Biochemist: One arginine on a target helix lies among two glutamates, a tyrosine and an arginine of our antibody Fv. The target is a bacterial DUF4911 domain-containing protein.

Its sequence is: MDTISLLIQIPPQEIAYLSFVLESYEGVAVSRTVDPHKGLVELMVSPHLREEIDAILKDLTREFTVQEVTPAATG

The starting antibody is: VH: EVQLVQSGAEVKKPGASVKVSCKASGYTYDVSRVHWVRQAPGQGLEWIGGIVPAFQTPVYRRKFQGRVTMTADTSTSTVYMELSSLRSEDTAVYYCARRPFLSDTVVWGQGTLVTVSS VL: DVQVTQSPSSLSASVGDRVTITCRSSQSTDNPNIPIYVSWYLHKPGKAPQLLIYEASNRASGVPDRFSGSGSGTDFTLTISSLQPEDFATYYCMQEVTHRWTFGQGTKVEIK

Predicted structure:
């Protein structure tokens, strides 16, 4: 089963809020915290839900900064 | 869809407090910020602050810091704004407003007139 | 704190006129990775504010084509291409920056 890995950086204090939002949209993504001190979170998204997760991340920029991290050389 | 219904008009004396409620009807998610905005007679719209009900973590405009408290009761889908140490300048219509998550619209309550007079 | 200033504070116009209202923010929106959270509202006495334009240039659902928005950076414009009788109202720009709303002081559009 194919999934897309999106690595994002957010303020560490907002990780719980992100999790709450994702729970409100069941099946849009599975999240795990990569580095809680730096606010690095990995989102695993089915390819056909990419537009939905992008819309959610855009809306979250009203509340806090969201930066997609490009994992160079990790592919 | 979602409607915001506010509590009724209030008449208060200087020095008192007022607590205005804003109840969401229909289906809602508690992760969207509910904002409070007022308009005094002859004045423009003034943002007071906002709260995300799920987290009970308000932010306030600095002007109101120390006089305003925002709380939420998620079991009833209701947000409250309490303003203390009222003065005549606090006479205004108070609105709650919310943009549903992923929506291009903003839903406003009907407004609550608060009159502060001796 | 973000400051938002509108111009003019008021104007007189006739039905059919083209009306332009400007909004200047103390905080630039020139970051291409962040949406421009500037909006325009119409407000009439006794009614809740009505959203006209969101994200600087997008017309809200149900808003007539005569309303348009533009701008970036610190400067934003609302244009009413042909003023109608129902458009006499006070107009506000608002900028949202990280969960805070800042309204301009408003522009009252009156019948000439």
């Amino acid at each position: 089963m194919d999934t897309i890995s999106l690595l994002i950086q957010i303020p560490p204090q907002e990780i719980a809020y992100l999790s709450f939002v994702l729970e409100s949209y069941e099946g849009v993504a599975v999240s795990r915290t990569v580095d809680p001190h730096k606010g690095l979170v990995e989102l695993m998204v089915s390819p056909h839900l990419r537009e939905e997760i992008d819309a959610i991340l855009k809306d979250l920029t009203r509340e806090f900064t969201v930066q997609e991290v490009t994992p160079a050389a990790t592919g | 869809e979602v409607q915001l219904v506010q509590s009724g008009a209030e008449v208060k004396k200087p020095g008192a407090s007022v607590k205005v409620s804003c109840k969401a009807s229909g289906y809602t998610y508690d992760v969207s910020r509910v904002h409070w905005v007022r308009q005094a007679p002859g004045q423009g719209l003034e943002w007071i602050g906002g709260i995300v009900p799920a987290f009970q973590t308000p932010v306030y405009r600095r002007k109101f810091q120390g006089r305003v408290t925002m709380t939420a009761d998620t079991s009833t889908s209701t947000v409250y704004m309490e303003l203390s140490s009222l003065r005549s300048e606090d006479t205004a219509v108070y609105y709650c407003a919310r943009r549903p998550f992923l929506s291009d619209t903003v839903v406003w309550g009907q407004g609550t007139l608060v009159t502060v007079s001796s | 704190d973000v400051q938002v200033t509108q111009s003019p504070s008021s104007l007189s116009a006739s039905v059919g006129d083209r009306v332009t209202i400007t909004c200047r923010s103390s905080q630039s929106t020139d970051n291409p990775n962040i949406p421009i959270y500037v909006s325009w509202y119409l407000h009439k006495p006794g009614k809740a504010p009505q959203l006209l334009i969101y994200e600087a240039s997008n017309r809200a659902s149900g808003v007539p084509d005569r309303f348009s928005g533009s701008g970036s950076g610190t400067d934003f414009t609302l244009t009413i291409s042909s003023l109608q009788p129902e458009d006499f109202a006070t107009y506000y720009c608002m900028q949202e920056v990280t969960h805070r709303w800042t309204f301009g002081q408003g522009t009252k559009v009156e019948i000439k």

Structural biologist: That is Arg62. Target residues go unprefixed, while H: and L: mark the antibody's heavy and light chains, each numbered sequentially. Every structure and binding effect here is computed rather than measured.

Biochemist: In the first trial, is binding gained or reduced with H:F101W + L:T98N?

Structural biologist: Neither; it's predicted to be about unchanged, so the parent sequence, our running best, stays. H:Phe101 nestles against Val21, Tyr25, Ile56, Asp59 and Leu60, whereas the bulkier tryptophan loses Tyr25 and Ile56. L:Asn98, like the threonine, only grazes the target.

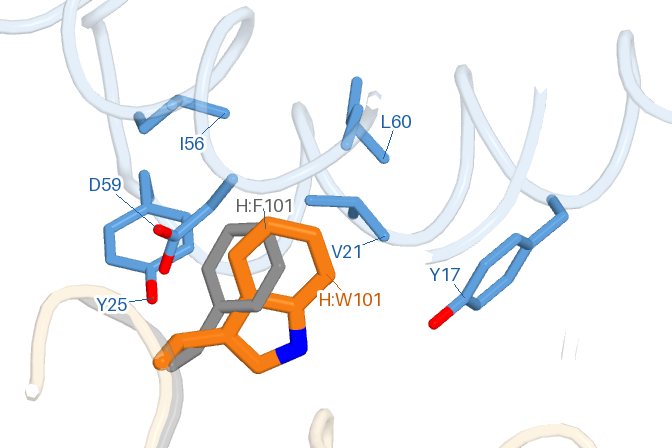
H:F101W is shown with Val21, Tyr25, Ile56 and Leu60, the old side chain gray, the new orange and target residues blue. Throughout, dashed lines are the polar contacts of just the one model drawn; the discussion ignores those that don't recur across predictions.

Biochemist: Weaker or stronger: the binder with H:Y29F + H:R99S + H:L102Y?

Structural biologist: Far weaker in prediction, with no reliable pose. Serine cannot keep H:Arg99's salt bridge to Asp59, and tyrosine may crowd H:Leu102's niche among Tyr25, Ala55 and Ile56. H:Tyr29, which touches Ser24, also loses its hydroxyl, so blame can't be assigned.

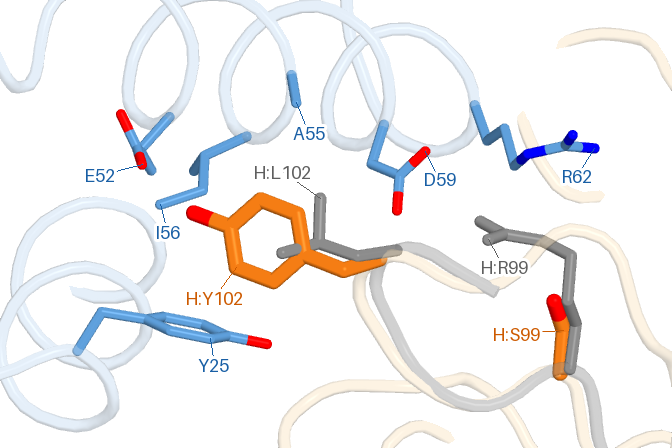
H:L102Y + H:R99S are overlaid on the parent pose near Tyr25, Ala55, Ile56, Asp59 and Arg62.

Biochemist: Does L:P35K push affinity up or down, in your opinion?

Structural biologist: Neither direction, the model suggests. L:Pro35 rests against Lys58, while the lysine finds no lasting partner. A new salt bridge from H:Asp104 to Arg62 may compensate.

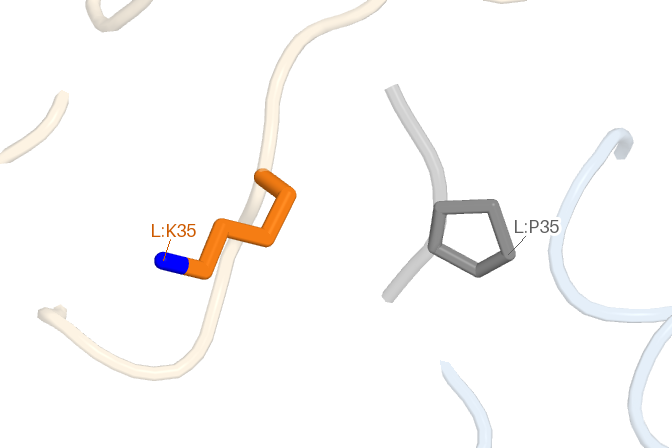
L:P35K is shown with the old binder overlaid on the new pose and no target residue close enough to draw.

Biochemist: Is binding gained or reduced with H:F55E?

Structural biologist: Reduced, by prediction. H:Phe55 lies against Tyr17 and Phe20; glutamate keeps only Phe20, and its charge probably suits this aromatic patch poorly. The salt bridge from L:Glu96 to Arg62 also disappears.

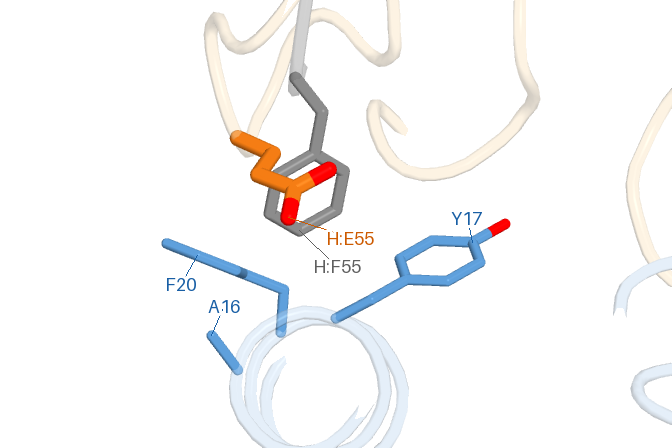
H:F55E is shown with Ala16, Tyr17 and Phe20.

Biochemist: Weaker or stronger with H:V31N + L:T98L + L:H99G?

Structural biologist: Stronger, as modelled, and this becomes the parent sequence. L:Leu98 settles against Phe64 and makes a backbone hydrogen bond with Arg62. L:Gly99 keeps the histidine's backbone bond to Arg62 but loses its bond to Glu63, and H:Asn31 loses Val21. The leucine's hydrophobic contact plausibly helps, though this trial doesn't isolate it.

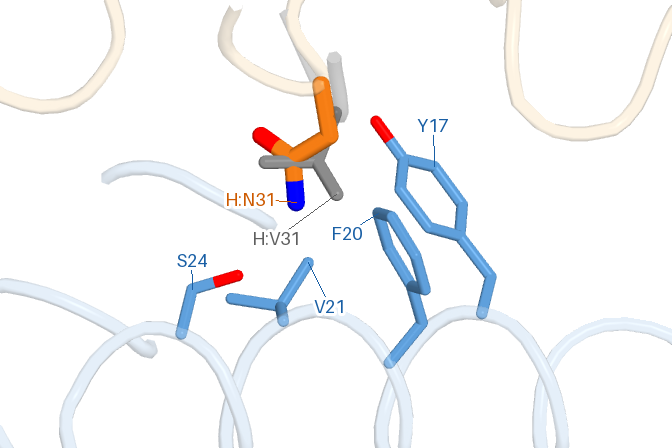
H:V31N is shown with Tyr17, Phe20, Val21 and Ser24.

Biochemist: Would you say H:R33Y + H:F55V moves affinity up or down?

Structural biologist: Sharply down in prediction, and the antibody can't be placed with confidence. Tyrosine cannot replace H:Arg33's salt bridge to Glu63, and valine probably covers less of Ala16, Tyr17 and Phe20 than H:Phe55 does. Either loss could dominate.

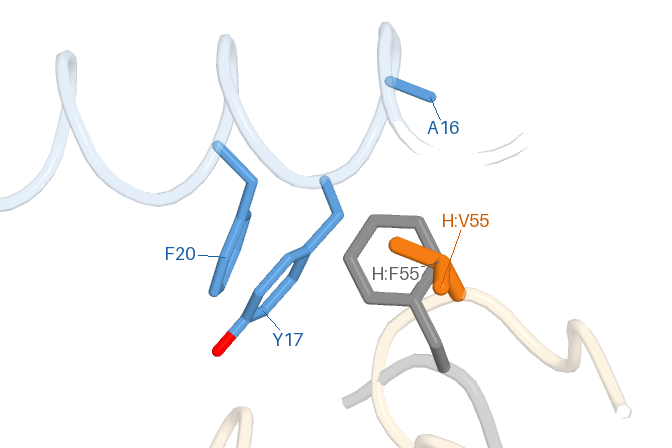
H:F55V is shown with Ala16, Tyr17 and Phe20.

Biochemist: Is binding gained or reduced with H:L102H + L:Y37G + L:L98P?

Structural biologist: Greatly reduced, as computed. H:His102 adds a hydrogen bond to Asp59 but gives up the leucine's packing against Tyr25 and Ile56. Glycine removes L:Tyr37's contacts with Thr61 and Arg62. L:Pro98 still touches Phe64 but loses the backbone bond to Arg62. These losses probably add up.

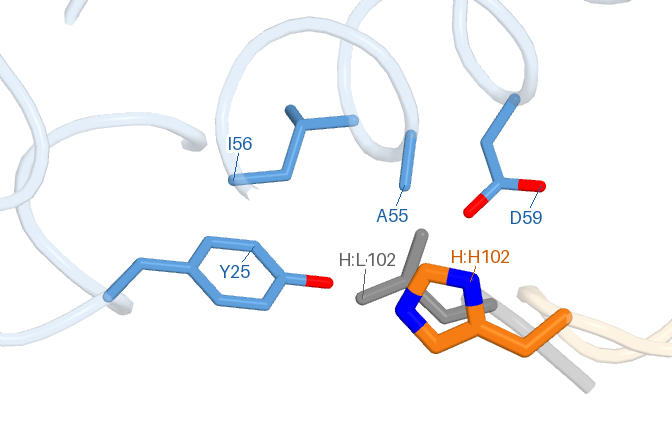
H:L102H is shown with Tyr25, Ala55, Ile56 and Asp59.

Biochemist: Weaker or stronger: the binder with H:N31V?

Structural biologist: Stronger, the model says, so the starting valine returns to the parent sequence. Both residues touch Phe20 and bond to Tyr17 through their backbone, but valine also reaches Val21, and H:Phe101 regains Ile56. A nonpolar side chain seems to suit this greasy surface, so the earlier trio probably wins despite its asparagine.

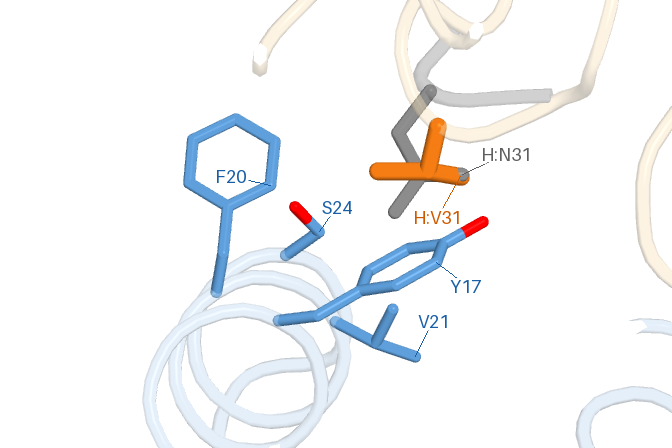
H:N31V is shown with Tyr17, Phe20, Val21 and Ser24.

Biochemist: What's your view of L:E55S + L:E96T: affinity up or down?

Structural biologist: Far down in prediction, with no trustworthy pose. In the parent sequence, L:Glu55 forms salt bridges with Lys58 and Arg62, and L:Glu96 with Arg62. Two short, neutral replacements probably leave that positive patch poorly matched.

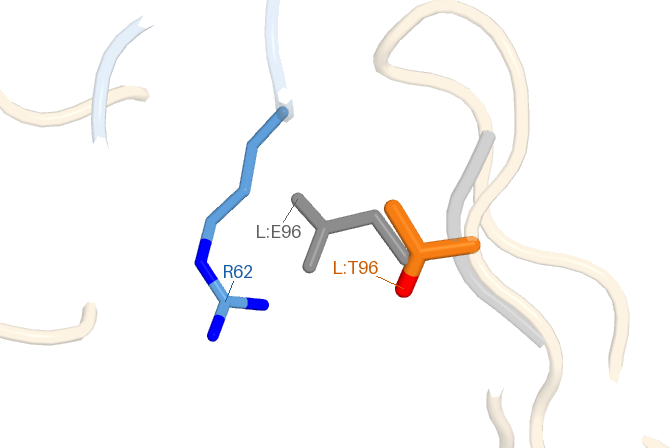
L:E96T is overlaid on the parent pose beside Arg62.

Biochemist: Is binding gained or reduced with L:Y37R?

Structural biologist: Predicted binding is greatly reduced, and the placement is uncertain. L:Tyr37 hydrogen-bonds to Thr61 and lies against Arg62. Arginine removes the ring and brings positive charge near Lys58 and Arg62, which likely repel it.

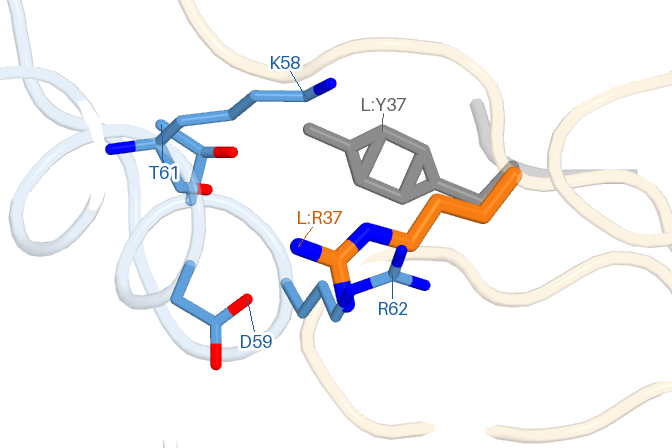
L:Y37R is overlaid on the parent pose near Lys58, Asp59, Thr61 and Arg62.

Biochemist: Weaker or stronger with H:Y29S + H:V31N + L:G99S?

Structural biologist: Neither, as modelled, so the parent sequence stays. H:Tyr29 has no persistent contact to lose here. H:Asn31 again misses Val21, while L:Ser99 adds hydrogen bonds to Glu63, so the effects may cancel.

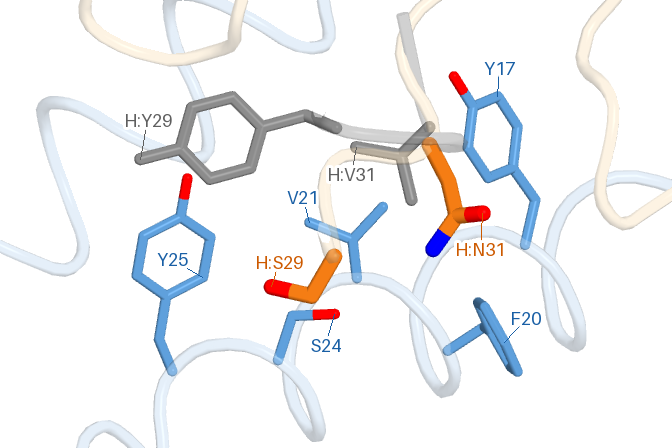
H:V31N + H:Y29S are shown with Tyr17, Phe20, Val21 and Ser24.

Biochemist: Do you expect H:V52R + L:G99A to push affinity up or down?

Structural biologist: Up, by prediction, and both swaps enter the parent sequence. H:Arg52 keeps the valine's contact with Tyr17, and its long, positive side chain forms salt bridges with Glu14 and Glu63. L:Ala99 retains the backbone bond to Arg62 and adds packing against Glu63. Both may contribute.

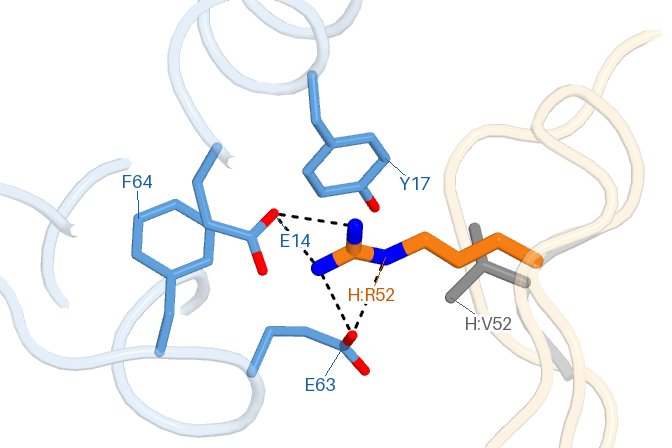
H:V52R is shown with Glu14, Tyr17, Glu63 and Phe64.

Biochemist: Is binding gained or reduced with H:R52W?

Structural biologist: Reduced, in the model. Tryptophan lies against Tyr17 and Phe20 but forfeits both salt bridges, suggesting that charge pairing is worth more here than extra aromatic surface.

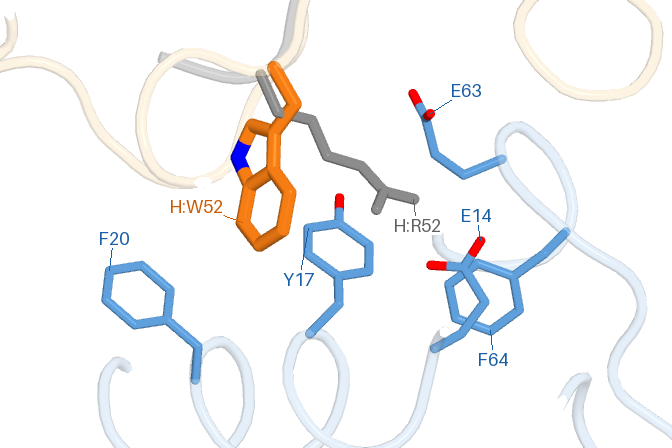
H:R52W is shown with Glu14, Tyr17, Phe20 and Glu63.

Biochemist: Weaker or stronger: the binder with L:I34T + L:E96D + L:L98T?

Structural biologist: Weaker, as computed. The shorter L:Asp96 keeps the salt bridge to Arg62 but no longer packs against it, and L:Thr98 loses Phe64. Either residue at L:34 only brushes the target. Lost packing is the likely cost, though no swap is isolated.

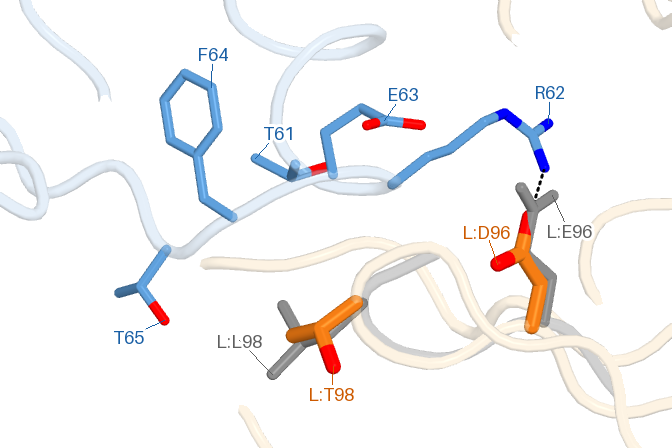
L:L98T + L:E96D are shown with Arg62, Glu63 and Phe64.

Biochemist: And your opinion of L:E96Q: up or down?

Structural biologist: Neither direction, the prediction suggests, so the glutamate stays. Glutamine keeps the packing against Arg62 and replaces the salt bridge with hydrogen bonds. Reach and polarity may matter more than charge here.

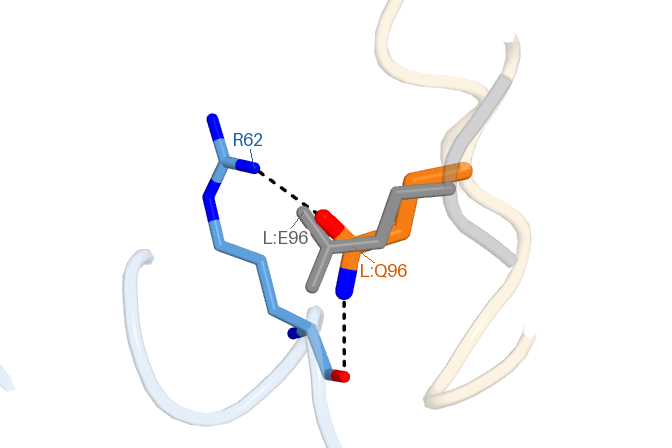
L:E96Q is shown beside Arg62.

Biochemist: Which design ranks best overall?

Structural biologist: The one carrying H:V52R + L:T98L + L:H99A, which is predicted to bind far better than the start and has a confidently modelled interface.

Its sequence is: VH: EVQLVQSGAEVKKPGASVKVSCKASGYTYDVSRVHWVRQAPGQGLEWIGGIRPAFQTPVYRRKFQGRVTMTADTSTSTVYMELSSLRSEDTAVYYCARRPFLSDTVVWGQGTLVTVSS VL: DVQVTQSPSSLSASVGDRVTITCRSSQSTDNPNIPIYVSWYLHKPGKAPQLLIYEASNRASGVPDRFSGSGSGTDFTLTISSLQPEDFATYYCMQEVLARWTFGQGTKVEIK

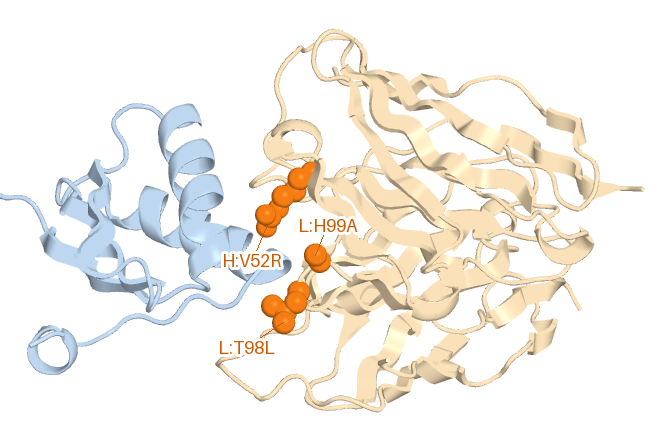
The final complex has the target in pale blue, the binder in pale orange and the side chains that differ from the start as orange spheres.

Biochemist: So what does this target want from a binder?

Structural biologist: The predictions favor nonpolar cover for its helices: H:Val31 and H:Phe55 around Tyr17 and Phe20, and H:Phe101 and H:Leu102 around Tyr25 and Ile56, with tryptophan apparently tolerated at H:101. They favor arginines at H:33 and H:52 facing Glu63, the latter also reaching Glu14. Around Arg62, they favor L:Tyr37, acidic L:Glu55, and glutamate or glutamine at L:96. L:Leu98 and L:Ala99 hold Arg62's backbone while covering Phe64 and Glu63.

Single swaps argue against negative charge at H:55, positive charge at L:37, asparagine at H:31 and trading H:Arg52 for tryptophan. Combined swaps warn, less specifically, against removing both light-chain glutamates or replacing H:Arg33, H:Arg99 or H:Leu102.